A single leucine, set on a helix among charged neighbours, is the landmark of this site on a Fido domain-containing protein from Actinomycetes. The binder is a 70-residue minibinder. All structures and binding effects described here are computed, and none has been measured.

Target sequence: MGQALEGGAGPVVGVWRRAPLQALARLHMLAAADQVDDDRLGRPRSDADVGPRLELLADVVTHPTLASAPVVAAVAHGELLTLRPFGCADGVVARAVSRLVTIATGLDPHGLGVPEVIWMRQPAEYHDAARRFAGGTPDGVAGWLLLCCGAMLDGAREALSIAESLSPG

Starting binder: MSLFAKLIKKAGFSPWQLIIKFYLRGGNLSEEEIDEGYEVLKEKIKELPPEEQERYEKRLDEVYEKVKKR

Predicted complex (target, then binder):
Amino acid sequence: MGQALEGGAGPVVGVWRRAPLQALARLHMLAAADQVDDDRLGRPRSDADVGPRLELLADVVTHPTLASAPVVAAVAHGELLTLRPFGCADGVVARAVSRLVTIATGLDPHGLGVPEVIWMRQPAEYHDAARRFAGGTPDGVAGWLLLCCGAMLDGAREALSIAESLSPG
Amino acid sequence: MSLFAKLIKKAGFSPWQLIIKFYLRGGNLSEEEIDEGYEVLKEKIKELPPEEQERYEKRLDEVYEKVKKR
């Protein structure tokens, strides 16, 4: 499965910080460029609840928080999977947003972590956790946060191991 | 009414998901904005089955205290 923003997150990170809805549109245009007509690229579904949920998410992620960066990334990721704002390529967009949050907050400023590898090794567990998050109960939210935050830690360890193996010295 | 309070009133998230967003956002809200958000969330909890309301009100009150301390 190809990634729409493999390695080239720099300009989009700046947009994310200032205008997350615009960043979402750009991510979707990249993810779905060869899948849908131009009039659908980057445009959320017109269903009545989509706009308000995206606006609240944007308000939350553009302000300082005392919550840890992995928690913010997990919430944004889960909300986009739940909402499916574009109706297609939403999984790719949601995972890219998780990566953007880790870059933008300084948790992984160079984008070296690859938690997506962990999620895609066990896709049934990942999708089941996302479904339970979408249910909106405390247990479902907690399970999703634990899965996402764990993958970020494991992904960082994997990236460090690779870097140490390839170190020219 | 503040923008945050309007957004949580309008958005179709579950009560617990809205409480989480209140926690995430609340550390950077004014006291008036925090109080308005709290009241909106209390009203949404009243829409739940009565057997669930006390549990969610307790969790909302815990978040409210954390947010106000900041």

That leucine is the target's Leu56, and the binder's first helix leans on it with Phe4, Leu7 and Ile8. The binder's second helix spans the site, from the target's Gly136 and Pro138 at one end to its His63 to Ala67 loop at the other. Mutations are always in the binder, and the starting design is the first lead.

## Mutant 1: position 25

Changing arginine 25 to glutamine is predicted to weaken binding sharply. From the second helix, Arg25 forms a salt bridge with the target's Asp59, hydrogen bonds to His63 and rests against Val60. Glutamine is shorter and neutral, so it cannot supply the charge pairing, which may be why the model finds no reliable binding mode.

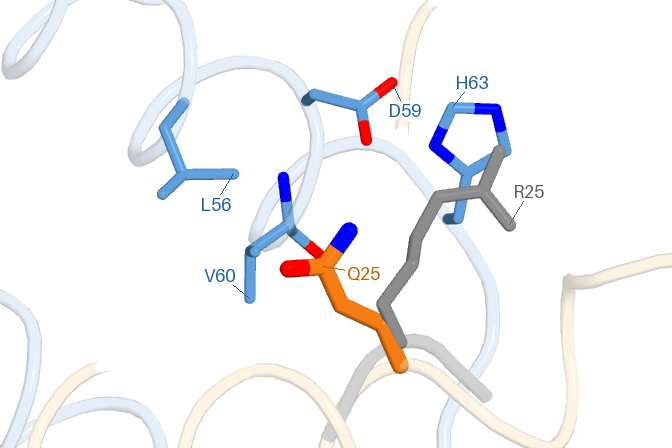
Arginine 25 to glutamine, overlaid on the earlier pose near Asp59, Val60 and His63, with the old side chain gray, the new one orange and target residues blue. Dashes in these pictures mark polar contacts in a single prediction; the text goes by what most predictions agree on, which may be fewer bonds.

## Mutant 2: position 12

With glycine 12 to asparagine, predicted affinity is higher. In the loop after the first helix, Gly12 makes a backbone hydrogen bond to the target's Asp49, whereas Asn12 makes one to Arg53. The new pairing may seat the loop better, though one bond replacing another does not fully explain the gain. This becomes the current lead.

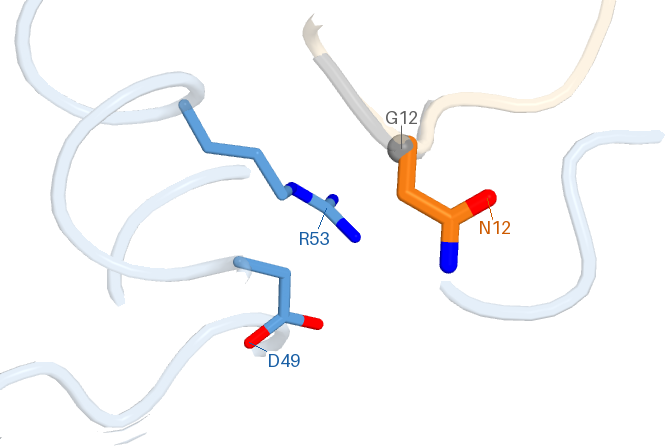
Glycine 12 to asparagine, with the target's Asp49 and Arg53.

## Mutant 3: position 17

Glutamine 17 to valine scores far below the current lead. Gln17, in the second helix, hydrogen bonds to the backbone of the target's Phe133 and lies against Gly136. Valine is short, branched and has no polar group to offer that backbone, a plausible reason the mutant cannot be placed with confidence.

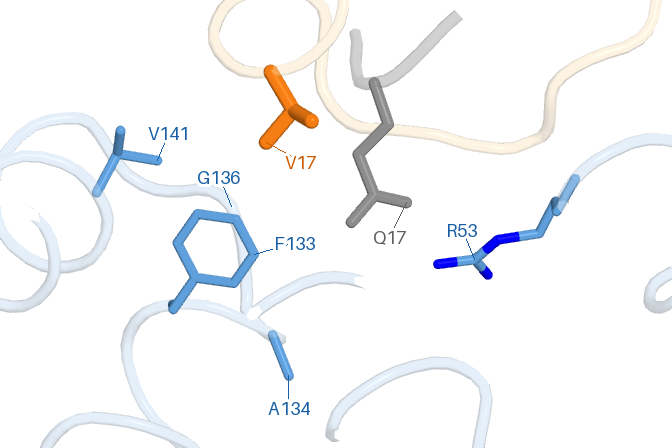
Glutamine 17 to valine, near the target's Phe133, Ala134 and Gly136.

## Mutant 4: positions 14 and 18

Together, serine 14 to leucine and leucine 18 to phenylalanine are expected to reduce affinity greatly. The loop residue Ser14 hydrogen bonds to the backbone of the target's Gly136, while Leu14 only grazes Arg53, Thr82 and Ala134. In the second helix, Leu18 hardly reaches the target's Leu56, but Phe18 presses on both it and Arg53.

The binder's Trp16 and Gln17 gain hydrogen bonds, while Leu7 loses the target's Asp59, Ala11 loses Pro52 and Asn12 loses its bond to Arg53. The added bulk seems to shift the binder, though neither mutation can be blamed separately.

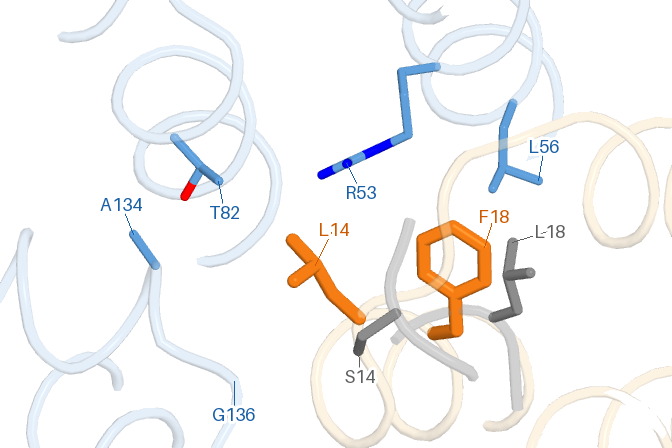
Serine 14 to leucine and leucine 18 to phenylalanine, with the target's Arg53, Leu56 and Gly136.

## Mutant 5: position 25

Arginine 25 to glutamine, now alongside Asn12, is again expected to hurt badly. No dependable pose emerges, so the altered loop apparently cannot make up for losing the salt bridge to the target's Asp59.

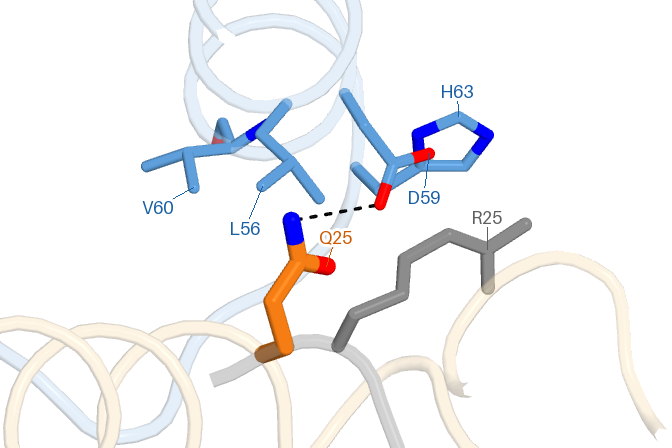
Arginine 25 to glutamine, beside the target's Asp59, Val60 and His63.

## Mutant 6: positions 17 and 28

Combining glutamine 17 to histidine with asparagine 28 to serine is predicted to strengthen binding. His17 keeps the hydrogen bond to the target's Phe133 backbone and the contact with Gly136, and its ring adds packing against Phe133 and Ala134. In the loop after the second helix, Asn28 simply touches the target's Pro64, while Ser28 also hydrogen bonds to its backbone. The binder's Trp16 takes over from Ser14 in packing against Gly136.

Both new side chains look suited to exposed target backbone, but the credit cannot be divided. Both enter the current lead.

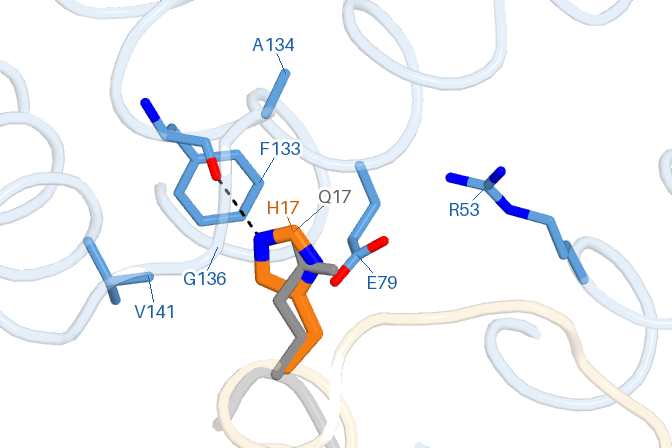
Glutamine 17 to histidine, with the target's Phe133, Ala134 and Gly136.

## Mutant 7: position 14

Predicted affinity is much lower with serine 14 to tyrosine. Ser14 only brushes the target's Gly136 in the current lead, yet the mutant has no trustworthy pose. As with the earlier leucine, a large side chain may not fit so close to the target's loop.

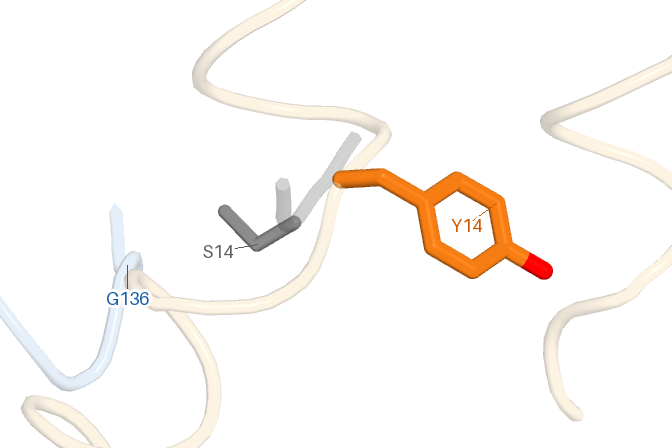
Serine 14 to tyrosine, overlaid on the earlier pose beside the target's Gly136.

## Mutant 8: position 25

Arginine 25 to tyrosine scores far below the current lead. Tyrosine is large and can donate a hydrogen bond, but it has no positive charge for the target's Asp59. The model cannot settle on a complex, suggesting that size and polarity are not enough here.

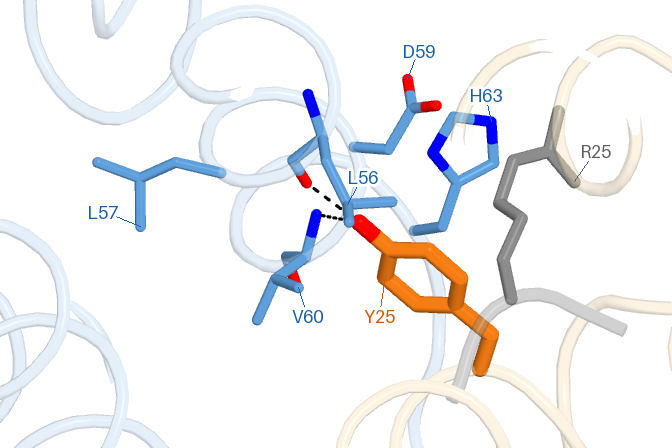
Arginine 25 to tyrosine, near the target's Asp59, Val60 and His63.

## Mutant 9: positions 13 and 25

The pairing of phenylalanine 13 to lysine and arginine 25 to proline is predicted to weaken binding severely. The loop residue Phe13 lies against the target's Arg53, Leu56 and Glu79, so lysine brings a positive charge near an arginine. Proline removes the salt bridge to Asp59 and may distort the second helix. No convincing pose results, and since other replacements of Arg25 do as much alone, little is learned about Lys13.

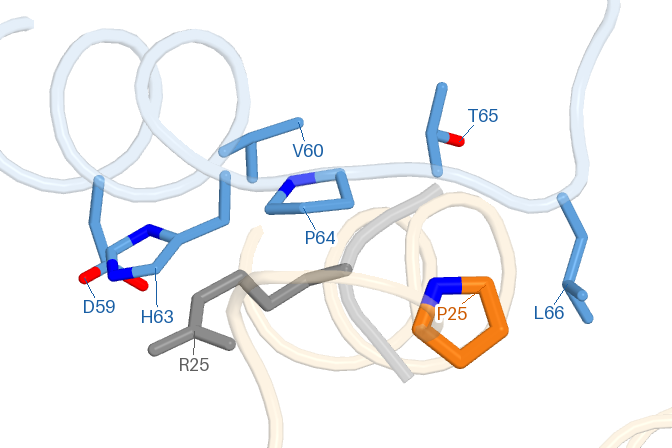
Arginine 25 to proline, overlaid on the earlier pose near the target's Asp59, Val60 and His63.

## Mutant 10: position 27

Glycine 27 to alanine leaves predicted affinity about the same. Gly27, in the loop after the second helix, scarcely meets the target's Leu66, and alanine's methyl group makes proper contact. That small addition seems to matter little, and the lead keeps glycine.

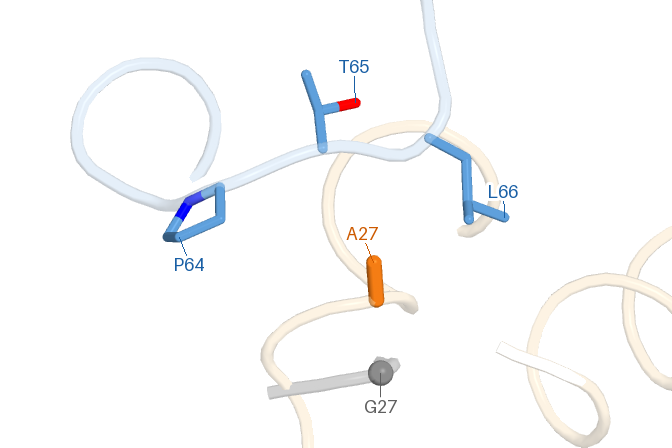
Glycine 27 to alanine, with the target's Pro64, Thr65 and Leu66.

## Mutant 11: position 16

Tryptophan 16 to tyrosine scores level with the current lead. Early in the second helix, Trp16 covers the target's Gly136, Thr137, Pro138 and Val141. Tyrosine retains all but Gly136, so either aromatic ring appears adequate for this patch. Trp16 stays.

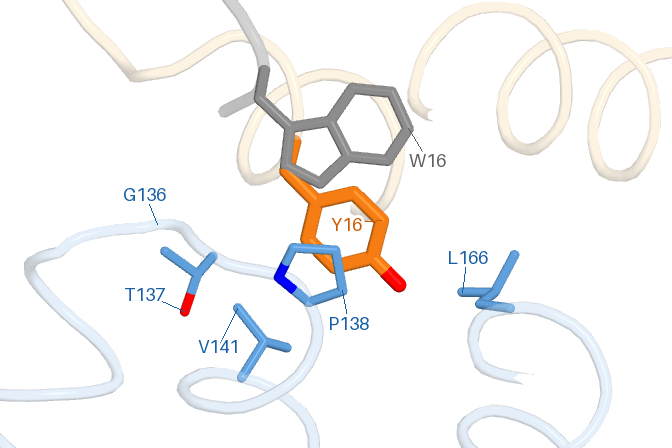
Tryptophan 16 to tyrosine, against the target's Gly136, Thr137, Pro138 and Val141.

## Mutant 12: positions 8 and 28

Making both isoleucine 8 to leucine and serine 28 to tryptophan is expected to hurt considerably. Ile8 in the first helix sits against the target's Leu56, which Leu8 only skims. Trp28 touches the target's Pro64 and Thr65 but lacks serine's hydrogen bond to the Pro64 backbone. Either the looser packing or the lost bond could be responsible.

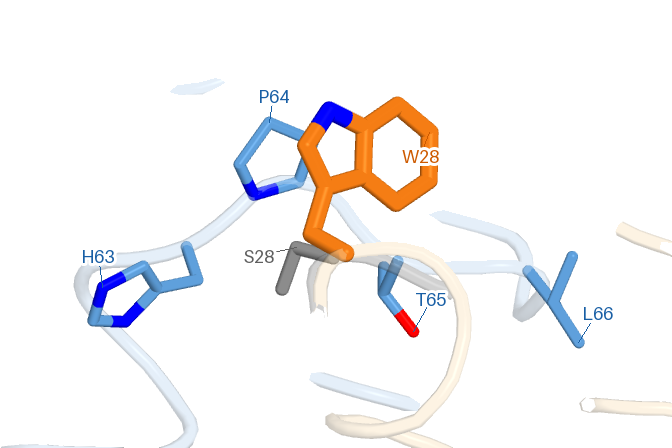
Serine 28 to tryptophan, beside the target's Pro64 and Thr65.

## Mutant 13: position 17

Histidine 17 to tyrosine is expected to reduce affinity. Tyr17 keeps histidine's contacts and even adds a hydrogen bond to the target's Ala134 backbone, while the binder's Ser14 regains packing on Gly136. However, the binder's Ala11 loses the target's Arg53 and Leu56. Perhaps the longer side chain is accommodated at the neighbouring loop's expense. His17 is retained.

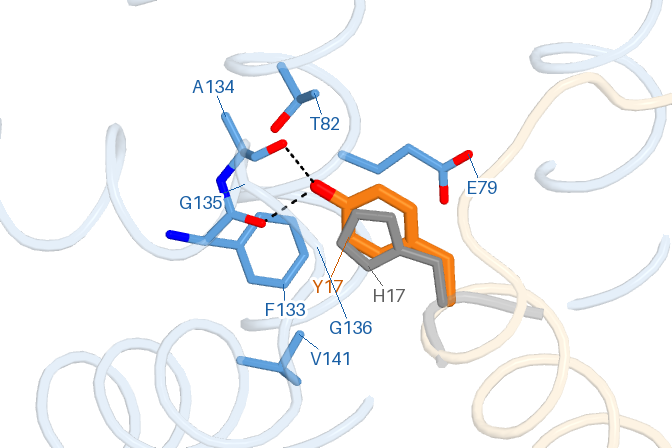
Histidine 17 to tyrosine, with the target's Phe133, Ala134 and Gly136.

## Mutant 14: position 13

Phenylalanine 13 to leucine is predicted to strengthen binding. Of phenylalanine's target partners, Arg53, Leu56 and Glu79, leucine keeps only Arg53. The binder's Asn12 gives up its bond to Arg53 and settles against Asp49, and Ala11 loses Arg53 and Leu56.

These contacts do not explain the improvement. Ala11 loses the same partners in the Tyr17 mutant, so that loss alone is a poor guide. Leu13 joins the current lead.

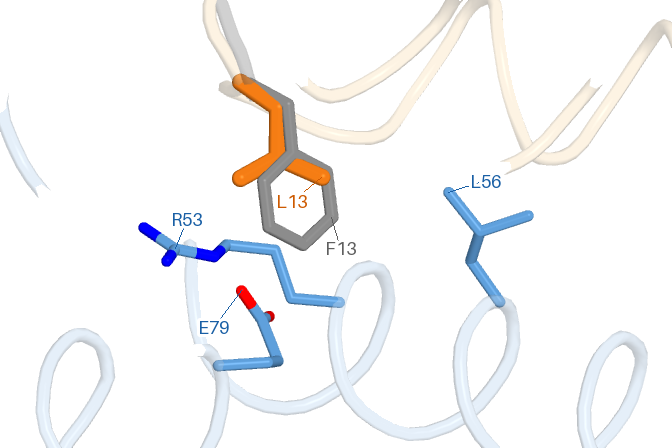
Phenylalanine 13 to leucine, with the target's Arg53, Leu56 and Glu79.

## Mutant 15: position 25

In the Leu13 background, arginine 25 to tyrosine once more gives much lower predicted affinity. The pose is again uncertain, consistent with a continued need for arginine's links to the target's Asp59 and His63.

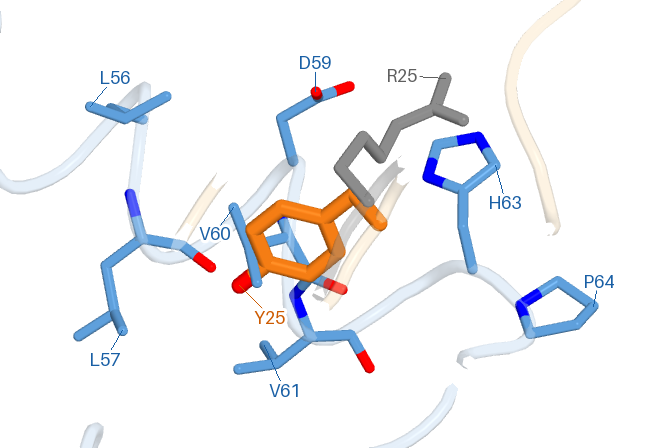
Arginine 25 to tyrosine, overlaid on the earlier pose near the target's Asp59, Val60 and His63.

## Mutant 16: position 8

Isoleucine 8 to methionine is expected to make little difference. The flexible, hydrophobic methionine preserves the contact with the target's Leu56, which may be all this position needs. The binder's Ala11 regains the target's Arg53, and Trp16 loses Gly136. The lead keeps Ile8.

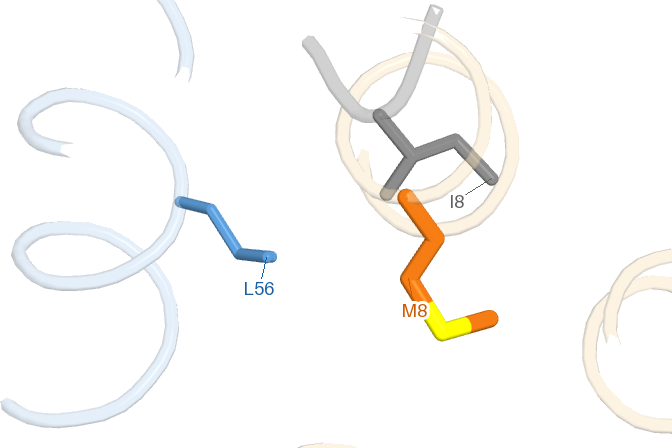
Isoleucine 8 to methionine, against the target's Leu56.

## Mutant 17: positions 4 and 17

The mutant carrying phenylalanine 4 to serine and histidine 17 to leucine scores below the current lead. Phe4 in the first helix covers the target's Leu56, whereas Ser4 merely grazes Asp59, and the binder's Ile8 also loses Leu56. Leu17 contacts the target's Phe133, Gly136 and Val141 but cannot hydrogen bond through its side chain. Although the binder's Ser14 packs on Gly136 again, both mutations remove something plausibly useful, and their effects cannot be separated.

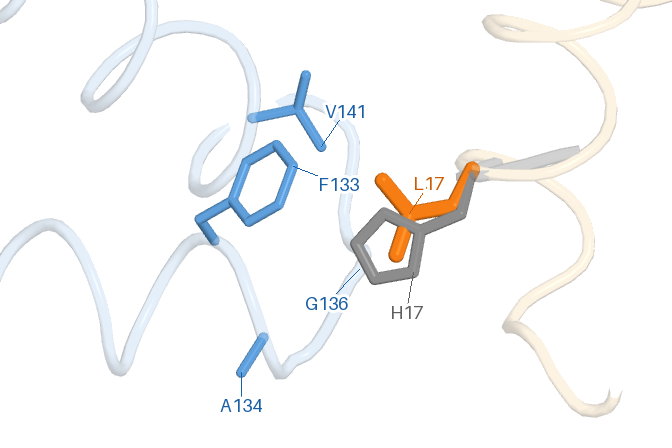
Histidine 17 to leucine, with the target's Phe133, Gly136 and Val141.

## Mutant 18: positions 55 and 59

Predicted affinity is essentially unchanged by arginine 55 to isoleucine plus arginine 59 to glutamate. In the binder's fourth helix, Arg59 rests on the target's Pro138 and Arg55 only just reaches it. Neither replacement holds a steady target contact, suggesting that these positions are peripheral. Neither is carried forward.

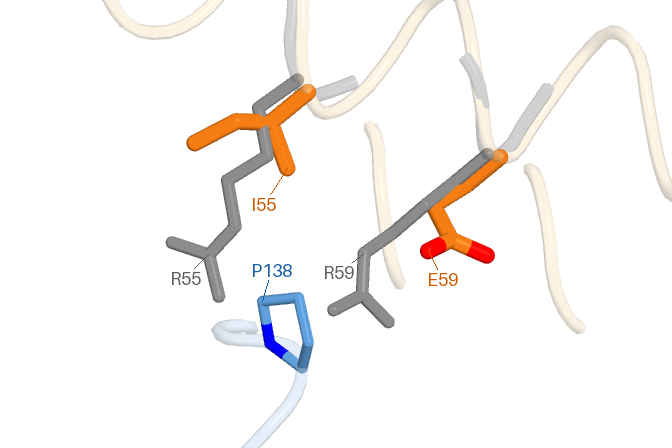
Arginine 55 to isoleucine and arginine 59 to glutamate, near the target's Pro138.

## The resulting design

The best design overall is mutant 14, which carries Asn12, Leu13, His17 and Ser28. It scores far above the start, and its interface is modelled with confidence. In that model, the binder's Asn12 hydrogen bonds to the target's Asp49, and Ser14 to the Gly136 backbone.

Final binder: MSLFAKLIKKANLSPWHLIIKFYLRGGSLSEEEIDEGYEVLKEKIKELPPEEQERYEKRLDEVYEKVKKR

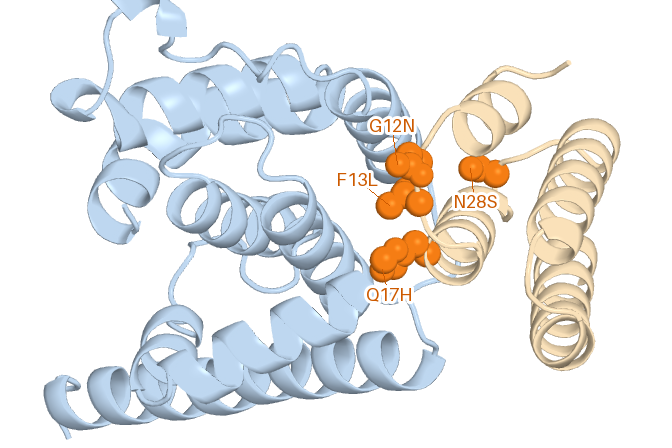
The final complex, with the target pale blue, the binder pale orange and side chains that differ from the start as orange spheres.

## What this target wants

The predictions most clearly favor arginine at binder position 25, facing the target's Asp59 and His63. They also favor compact hydrogen bond donors against the target's backbone: histidine at 17 for Phe133, serine at 14 for Gly136 and serine at 28 for Pro64, although His17 and Ser28 were introduced together. In the binder's first loop, asparagine is preferred to glycine at 12, and leucine to phenylalanine at 13.

The modelled interface also has hydrophobic residues at binder positions 4, 7 and 8 around the target's Leu56, and an aromatic ring at 16 over Pro138 and Val141. The binder's Lys21 pairs with the target's Glu79 and its Leu24 packs against Val60 and Val75, though neither was varied. Binder positions 27, 55 and 59 tolerate the changes tried.

The predictions argue against replacing Arg25, against bulk at 14 and against valine or tyrosine at 17. Tryptophan at 28 and leucine at 17 are also suspect, though each was seen only in a double mutant.